User: What surface does this 67-residue minibinder cover on its target, a Rieske domain-containing protein from Myxococcia?

Target: MAEKRTEALRWVEIPIALPPSGRTETFSLGDLELLLCNASGTPYIVRDECPHVRTSMKGGVIRGTILECPLHGGLMDLRDGSPKGMPIRSSGTCFRVRAQGDRWQVGLPL

Starting binder: LLELLNLIMEFIRKQPFSKEELEYIEELYNRVIELGESGISEEEFDEEVRRKIRQIISFYLYIKANQ

Folding the sequences together gives this model.
């Protein structure tokens, strides 16, 4: 029971290339605004909405697995969205990412 | 460019911020100083300084707008 609480996901091709290590790039899937983050070669995807002021985090930089929001320097962990530095005080939304051949896919809720 | 950040910090430290607000701004400053001590390239250090100047100014203006 507990091990099977993973939600069913629909997997969608990521329509952009992975940005350089330590960088981010925005993309949209329908009405969903997302941020593709390259953490030392590992892709992460979060909702492109800073938990502090709900603005885009495009242009934020990454050190380790921590994304720094470009506007006020708030820190968020890309692995689970947890706040890691003020003024971010609540969690952001993270999405699962998987490799599909030479491409990447994002897992969206059904 | 670091010289400009240091002047901005002199101004910031004289403002009537709460303890929590000042600690946060000082944390932003310290991230730059620590990065400079890590041996990164001059180009990356200069870019980090620019980023922190923008972030500190933006935070200051955000606080002023919400007073």
């Amino acid at each position: 029971m507990a091990e099977k609480r993973t939600e069913a996901l629909r997997w969608v091709e990521i329509p952009i290339a992975l940005p350089p290590s330590g960088r981010t790039e925005t993309f949209s899937l329908g009405d969903l605004e997302l941020l593709l983050c390259n953490a030392s070669g590992t892709p992460y995807i979060v909702r492109d909405e800073c938990p502090h002021v709900r603005t885009s985090m495009k242009g934020g930089v990454i050190r380790g697995t921590i994304l720094e929001c470009p506007l006020h320097g708030g820190l968020m962990d890309l692995r689970d969205g947890s706040p890691k530095g003020m003024p971010i005080r609540s969690s952001g939304t993270c999405f699962r990412v998987r490799a599909q051949g030479d491409r990447w896919q994002v897992g969206l809720p059904l | 460019l670091l010289e400009l950040l240091n002047l901005i910090m002199e101004f910031i430290r004289k403002q009537p911020f709460s303890k929590e607000e000042l600690e946060y701004i000082e944390e932003l400053y310290n991230r730059v100083i620590e990065l400079g001590e890590s041996g990164i390239s001059e180009e990356e250090f200069d870019e980090e300084v620019r980023r922190k100047i923008r972030q500190i100014i933006s935070f200051y203006l955000y606080i002023k707008a919400n007073q």

Model: Its second and third helices cover the target's loops around His52, His72 and Pro87, and strands bearing Arg63 and Glu68. All structures and outcomes here are computed rather than measured, so real binding may differ.

User: Binder Tyr24 hydrogen-bonds to the target's His72 backbone, and Gln55 to target Glu68 and the Cys69 and Pro70 backbones. Which way does p.Tyr24Met + p.Gln55Asn push binding?

Model: Downward, in the prediction. No reliable binding arrangement emerges, perhaps because methionine lacks the hydroxyl and asparagine has less reach.

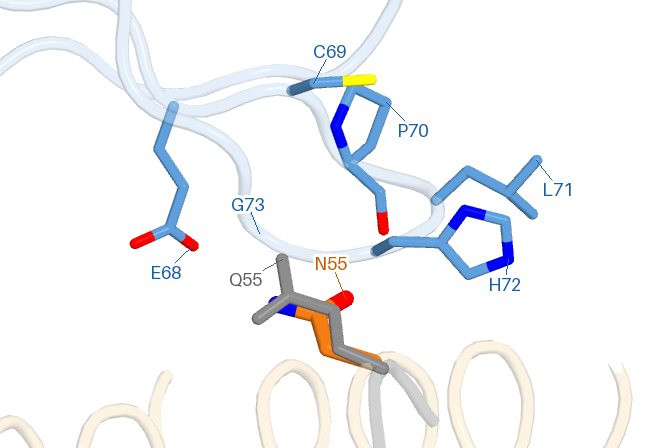
Here p.Gln55Asn is overlaid on the earlier pose, old side chain gray and new orange, with target Glu68 through Gly73 blue. Only one of the repeated predictions is pictured each time, with dashes for its possible hydrogen bonds; the discussion ignores those that don't recur across predictions.

User: Binder Glu48 pairs with target Arg63, while Ser58 grazes target Leu71 and His72. If the starting design acquires p.Glu48Phe + p.Ser58Thr, where does binding move?

Model: Most likely downward, as modelled. The binder's placement becomes uncertain, possibly because phenylalanine cannot keep the salt bridge.

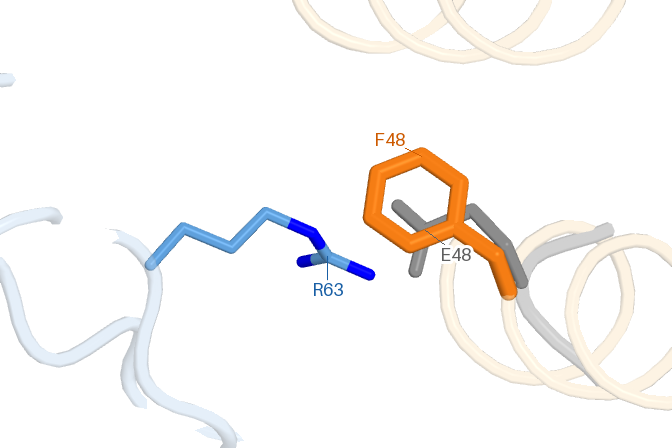
The change p.Glu48Phe is overlaid beside target Arg63.

User: Binder Leu28 lightly touches target His72 and Gly73. Is p.Leu28Lys + p.Gln55Asn, again shortening that hydrogen-bonding glutamine, an upgrade over the start?

Model: No, a predicted downgrade, with no dependable placement. Either the added charge or the shorter amide could be responsible.

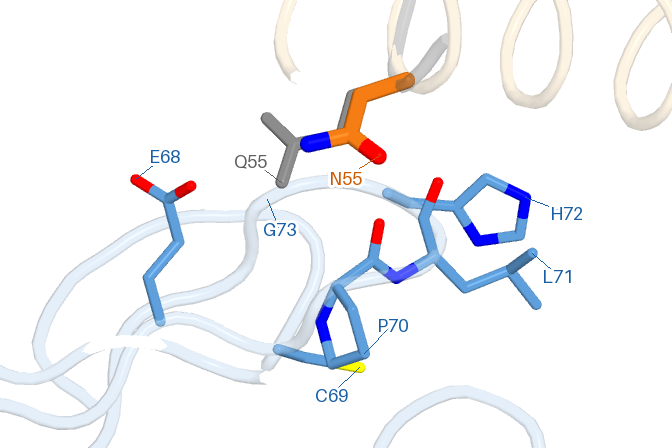
The change p.Gln55Asn is overlaid near target Glu68 and His72.

User: Is p.Tyr24Phe + p.Gln55Asn, at the same hydrogen-bonding positions as the first step, an upgrade?

Model: No, a computed downgrade, with contacts unresolved. All three losses involving Asn55 cast suspicion on it, though none isolates it.

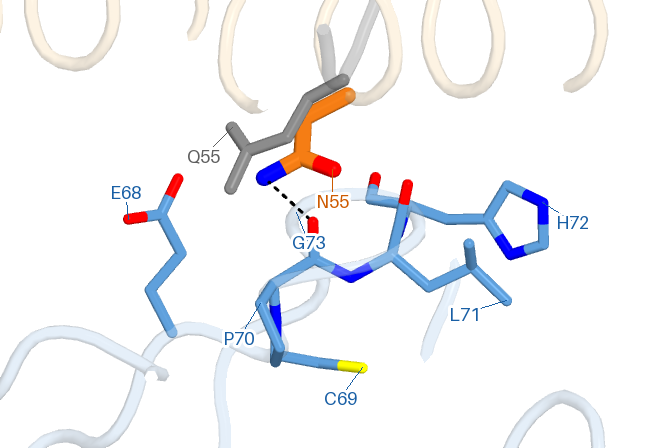
The change p.Gln55Asn appears near target Cys69 and Pro70.

User: Binder Leu1 and Ile53 make no lasting target contact. In which direction does p.Leu1Pro + p.Ile53Arg push binding?

Model: Upward, by prediction, making this the best design so far. Neither new residue engages the target. Binder Tyr24 gains a hydrogen bond to the target's Met86 backbone, but the contacts offer no direct explanation.

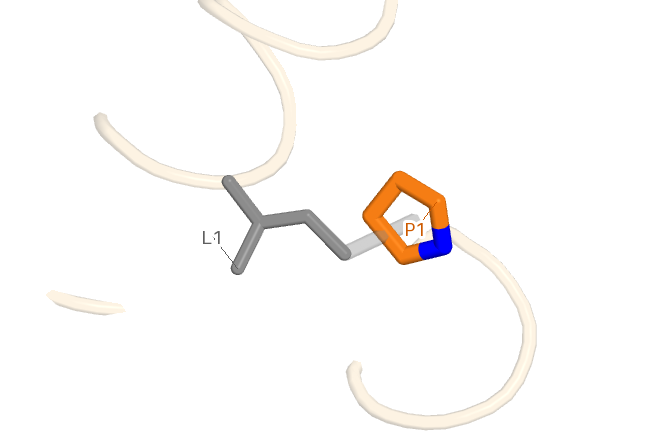
The change p.Leu1Pro appears with no target residue nearby.

User: Binder Ser58 skims target Leu71 and His72, and Phe59 rests against that histidine. If we add p.Ser58Asn + p.Phe59Tyr, where does binding go?

Model: It is expected to rise, and both changes carry forward. Asn58 lies against target Leu71 and hydrogen-bonds to its backbone, while Tyr59 contacts target His72 and Pro87. Binder Tyr24 trades its backbone bond from target Met86 to Gly74. The slightly larger polar side chains may fit these loops better, though the credit cannot be divided.

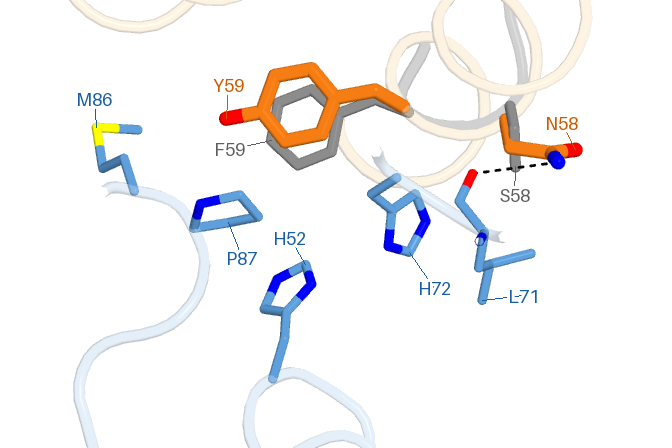
The changes p.Ser58Asn + p.Phe59Tyr appear with target Leu71, His72 and Pro87.

User: Binder Arg31 forms a salt bridge with target Glu68 and bonds to the Gly73 backbone; Gln55 bonds to the target's Cys69 backbone. Is p.Arg31Tyr + p.Gln55Glu an upgrade over the best design so far?

Model: No, a large predicted downgrade, without a trustworthy arrangement. Removing a positive charge and adding a negative one near target Glu68 probably creates repulsion.

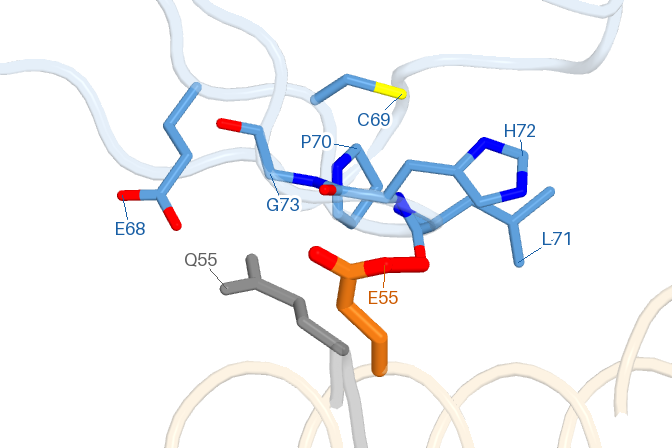
The change p.Gln55Glu appears with target Glu68 and Cys69.

User: Binder Glu23, in the second helix, has no stable target partner. Is p.Glu23Ala an upgrade?

Model: No, a modelled downgrade. Ala23 has no partner either, while binder Tyr24 switches its backbone bond from target Gly74 to Met86. Any effect seems indirect.

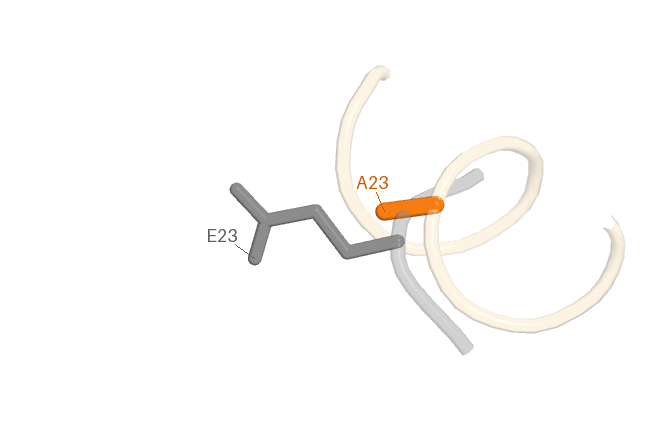
The change p.Glu23Ala appears with no target residue nearby.

User: Binder Val32 and Ile57 also lack lasting target contacts. Which way does p.Val32Ala + p.Ile57Val push binding?

Model: Upward, as computed, so both are kept. The smaller side chains gain no target contacts, leaving the improvement unexplained.

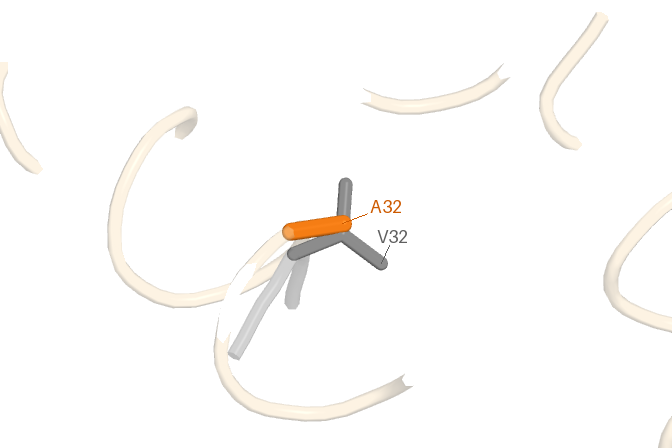
The change p.Val32Ala appears without neighboring target residues.

User: Binder Asn58 bonds to the target's Leu71 backbone, and Tyr59 lies against target His72 and Pro87. With p.Asn58Ser + p.Tyr59Trp, where would binding move?

Model: Sharply downward, by prediction. Trp59 additionally reaches target His52, but Ser58 loses the backbone bond, and binder Tyr24, Gln55 and Tyr62 lose bonds to target Gly74, Cys69 and His52, respectively. The bulky ring may displace its neighbors, or the missing asparagine may loosen them.

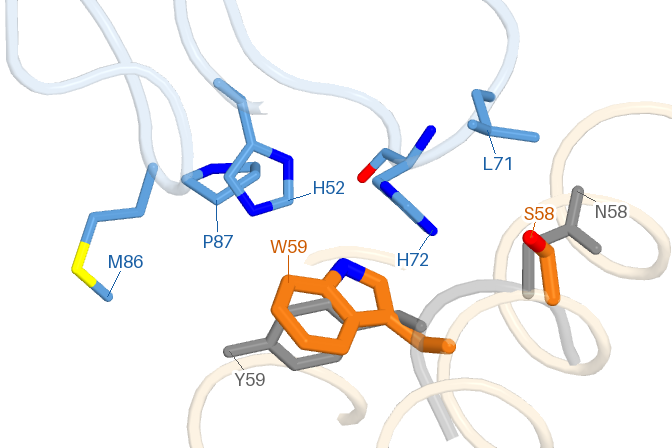
The changes p.Asn58Ser + p.Tyr59Trp appear with target His52, Leu71 and His72.

User: Binder Glu21 has no regular contact with the target. Is p.Glu21His an upgrade over the best design so far?

Model: Yes, a predicted upgrade, and it stays. His21 only brushes target Met86, which hardly accounts for the gain.

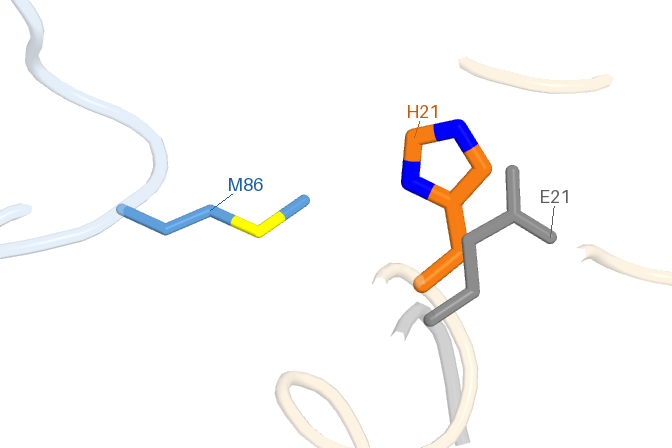
The change p.Glu21His appears beside target Met86.

User: Binder Glu20 touches target Met86 and pairs with Arg89; Tyr62 hydrogen-bonds to target His52 and covers Val53 and His72. Is p.Glu20Leu + p.Tyr62Arg an upgrade?

Model: No, a severe downgrade in the prediction, with no convincing placement. Losing a salt bridge and an aromatic ring together plausibly removes too much support.

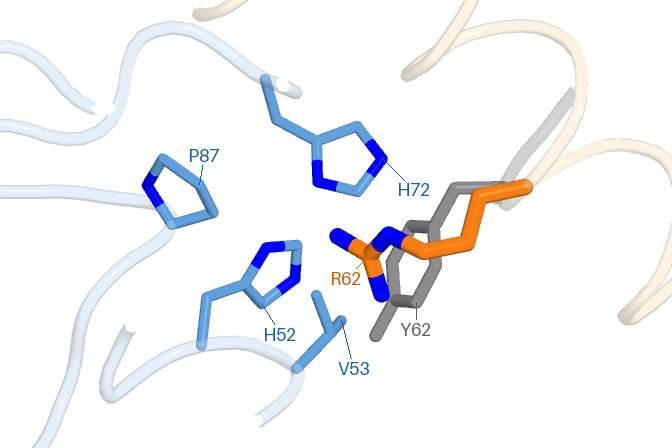
The change p.Tyr62Arg is overlaid near target His52, Val53 and His72.

User: Binder Glu48 pairs with target Arg63 but sits near the like-charged Glu68. Which way does p.Glu48Gln + p.Tyr62Leu, also replacing the ring on target His52, push binding?

Model: Steeply downward, as modelled. Gln48 loses steady contact, and Leu62 retains only target His72. Binder Arg51 gains a backbone bond to target Gly59, while Tyr24 loses its bond to target Gly74. The lost pairing and coverage probably outweigh any relief from repulsion.

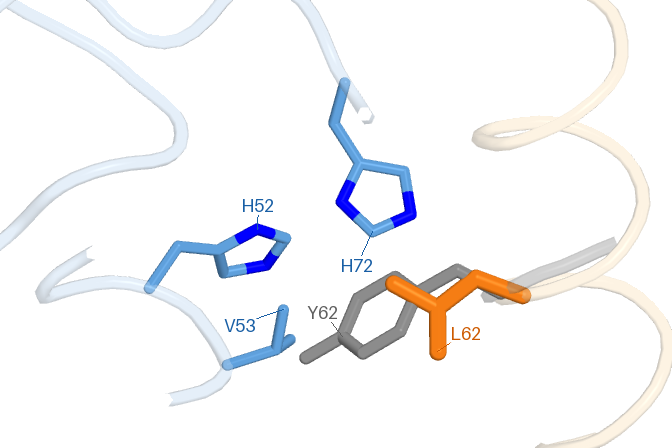
The change p.Tyr62Leu appears with target His52, Val53 and His72.

User: Binder Tyr24 now bonds to the target's His72, Gly73 and Gly74 backbones and leans on Met86 and Pro87. If p.Tyr24Phe comes alone, where does binding move?

Model: It is expected to fall. Phe24 keeps the packing but loses the hydrogen bonds, which points to the hydroxyl's value.

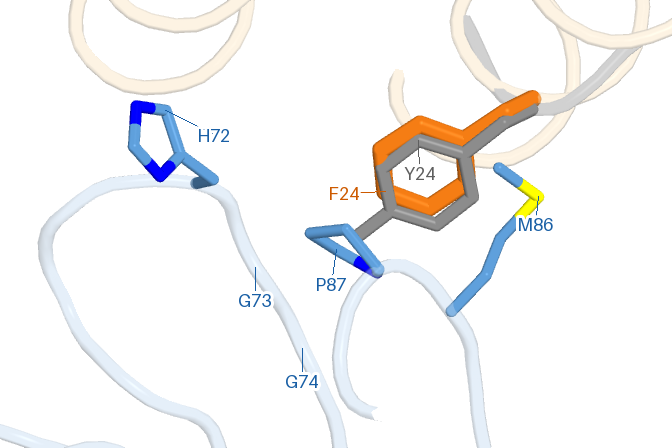
The change p.Tyr24Phe appears with target His72, Gly73, Gly74, Met86 and Pro87.

User: Binder Asn6, in the first helix, has no steady target partner, while Lys52 pairs with target Glu68. Is p.Asn6Asp + p.Lys52Phe an upgrade over the best design so far?

Model: No, a large computed downgrade, leaving the placement uncertain. The lost salt bridge is the likelier cause, though it is not isolated.

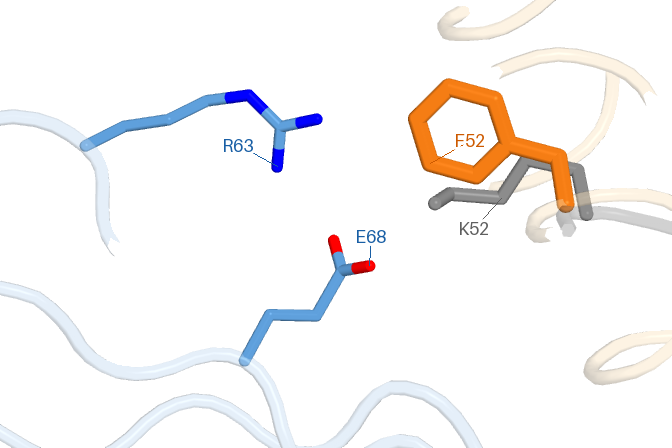
The change p.Lys52Phe is overlaid near target Arg63 and Glu68.

User: Binder Glu48 and Asn58 hold target Arg63 and Leu71, respectively. Is p.Glu48Asp + p.Asn58Gly an upgrade?

Model: No, a major predicted downgrade, with no reliable arrangement. Aspartate may reach too short, while glycine removes the side-chain amide and may weaken the helix.

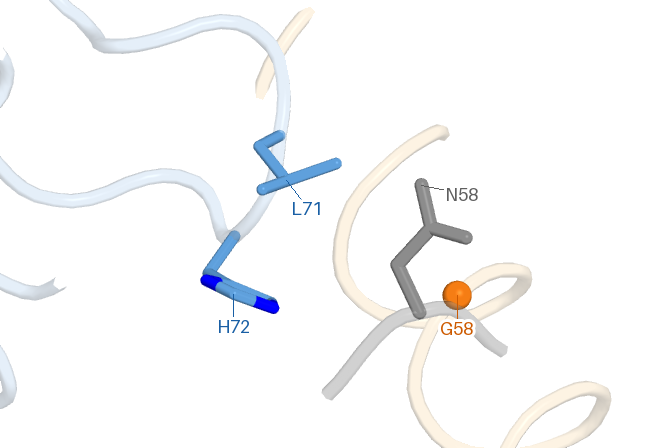
The change p.Asn58Gly is overlaid beside target Leu71 and His72.

User: Binder Arg51 rests on target Val61, near the positive Arg23 and Arg63; Lys52 pairs with target Glu68. In which direction does p.Arg51Lys + p.Lys52Met push binding?

Model: Far downward, by prediction, and the contacts cannot be trusted. Methionine, like phenylalanine, removes the charge at binder position 52, although Lys51 may contribute.

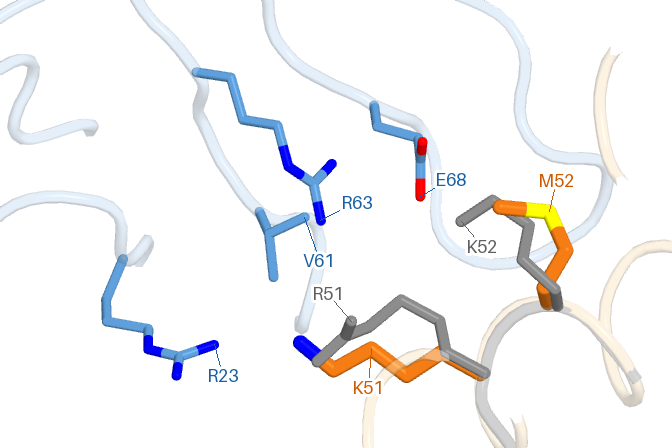
The changes p.Arg51Lys + p.Lys52Met are overlaid near target Arg23, Val61, Arg63 and Glu68.

User: Binder Arg31 engages target Glu68, Gly73 and Leu75. If the best design so far acquires p.Arg31Asn, where does binding move?

Model: Strongly downward, as computed. Asn31 makes no lasting contact, and binder Tyr24 shifts its bond from target Gly74 to Met86. Arginine's length and charge both seem useful here.

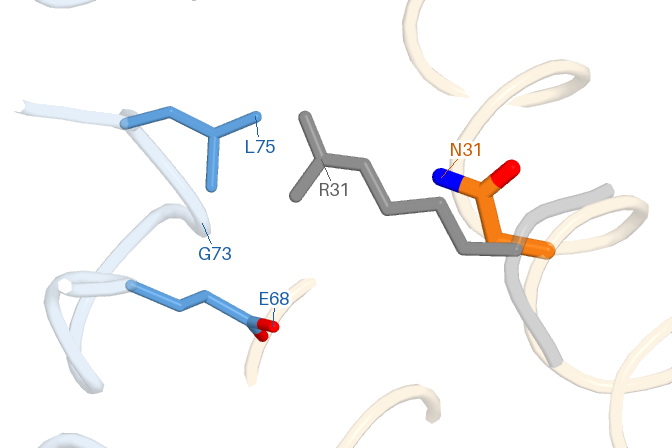
The change p.Arg31Asn appears with target Glu68, Gly73 and Leu75.

User: Which design comes out best overall?

Model: The one carrying p.Leu1Pro + p.Glu21His + p.Val32Ala + p.Ile53Arg + p.Ile57Val + p.Ser58Asn + p.Phe59Tyr, predicted to bind far better than the start.

Final binder: PLELLNLIMEFIRKQPFSKEHLEYIEELYNRAIELGESGISEEEFDEEVRRKRRQIVNYYLYIKANQ

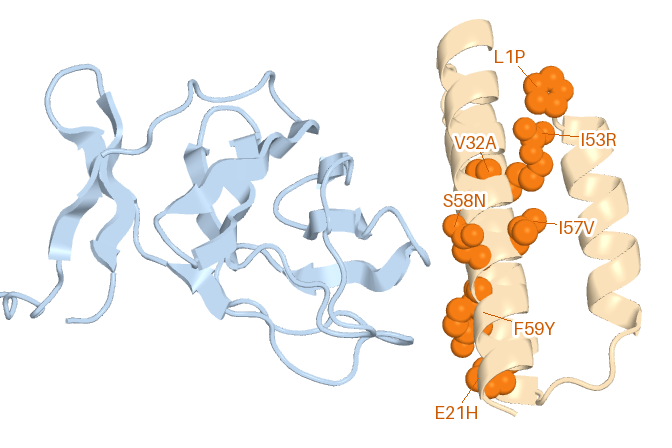
The final complex shows the target pale blue, the binder pale orange and the changed side chains as orange spheres.

User: What does this target want from a binder?

Model: The predictions favor hydrogen bonds to the target's backbone from Leu71 to Gly74, surrounded by aromatic packing and complementary charges. At the interface, single changes most clearly support binder Tyr24, with its hydroxyl, and Arg31, long and positive beside target Glu68.

Combined changes suggest keeping binder Lys52 opposite that same glutamate, Glu48 and Glu20 opposite target Arg63 and Arg89, the amides Gln55 and Asn58 along the target's backbone, and Tyr59 and Tyr62 against its histidine-bearing loops.

The predictions disfavor designs that remove those charges, shorten the hydrogen-bonding side chains or pair Trp59 with Ser58. Positions with little target contact also matter, in ways the contacts do not explain.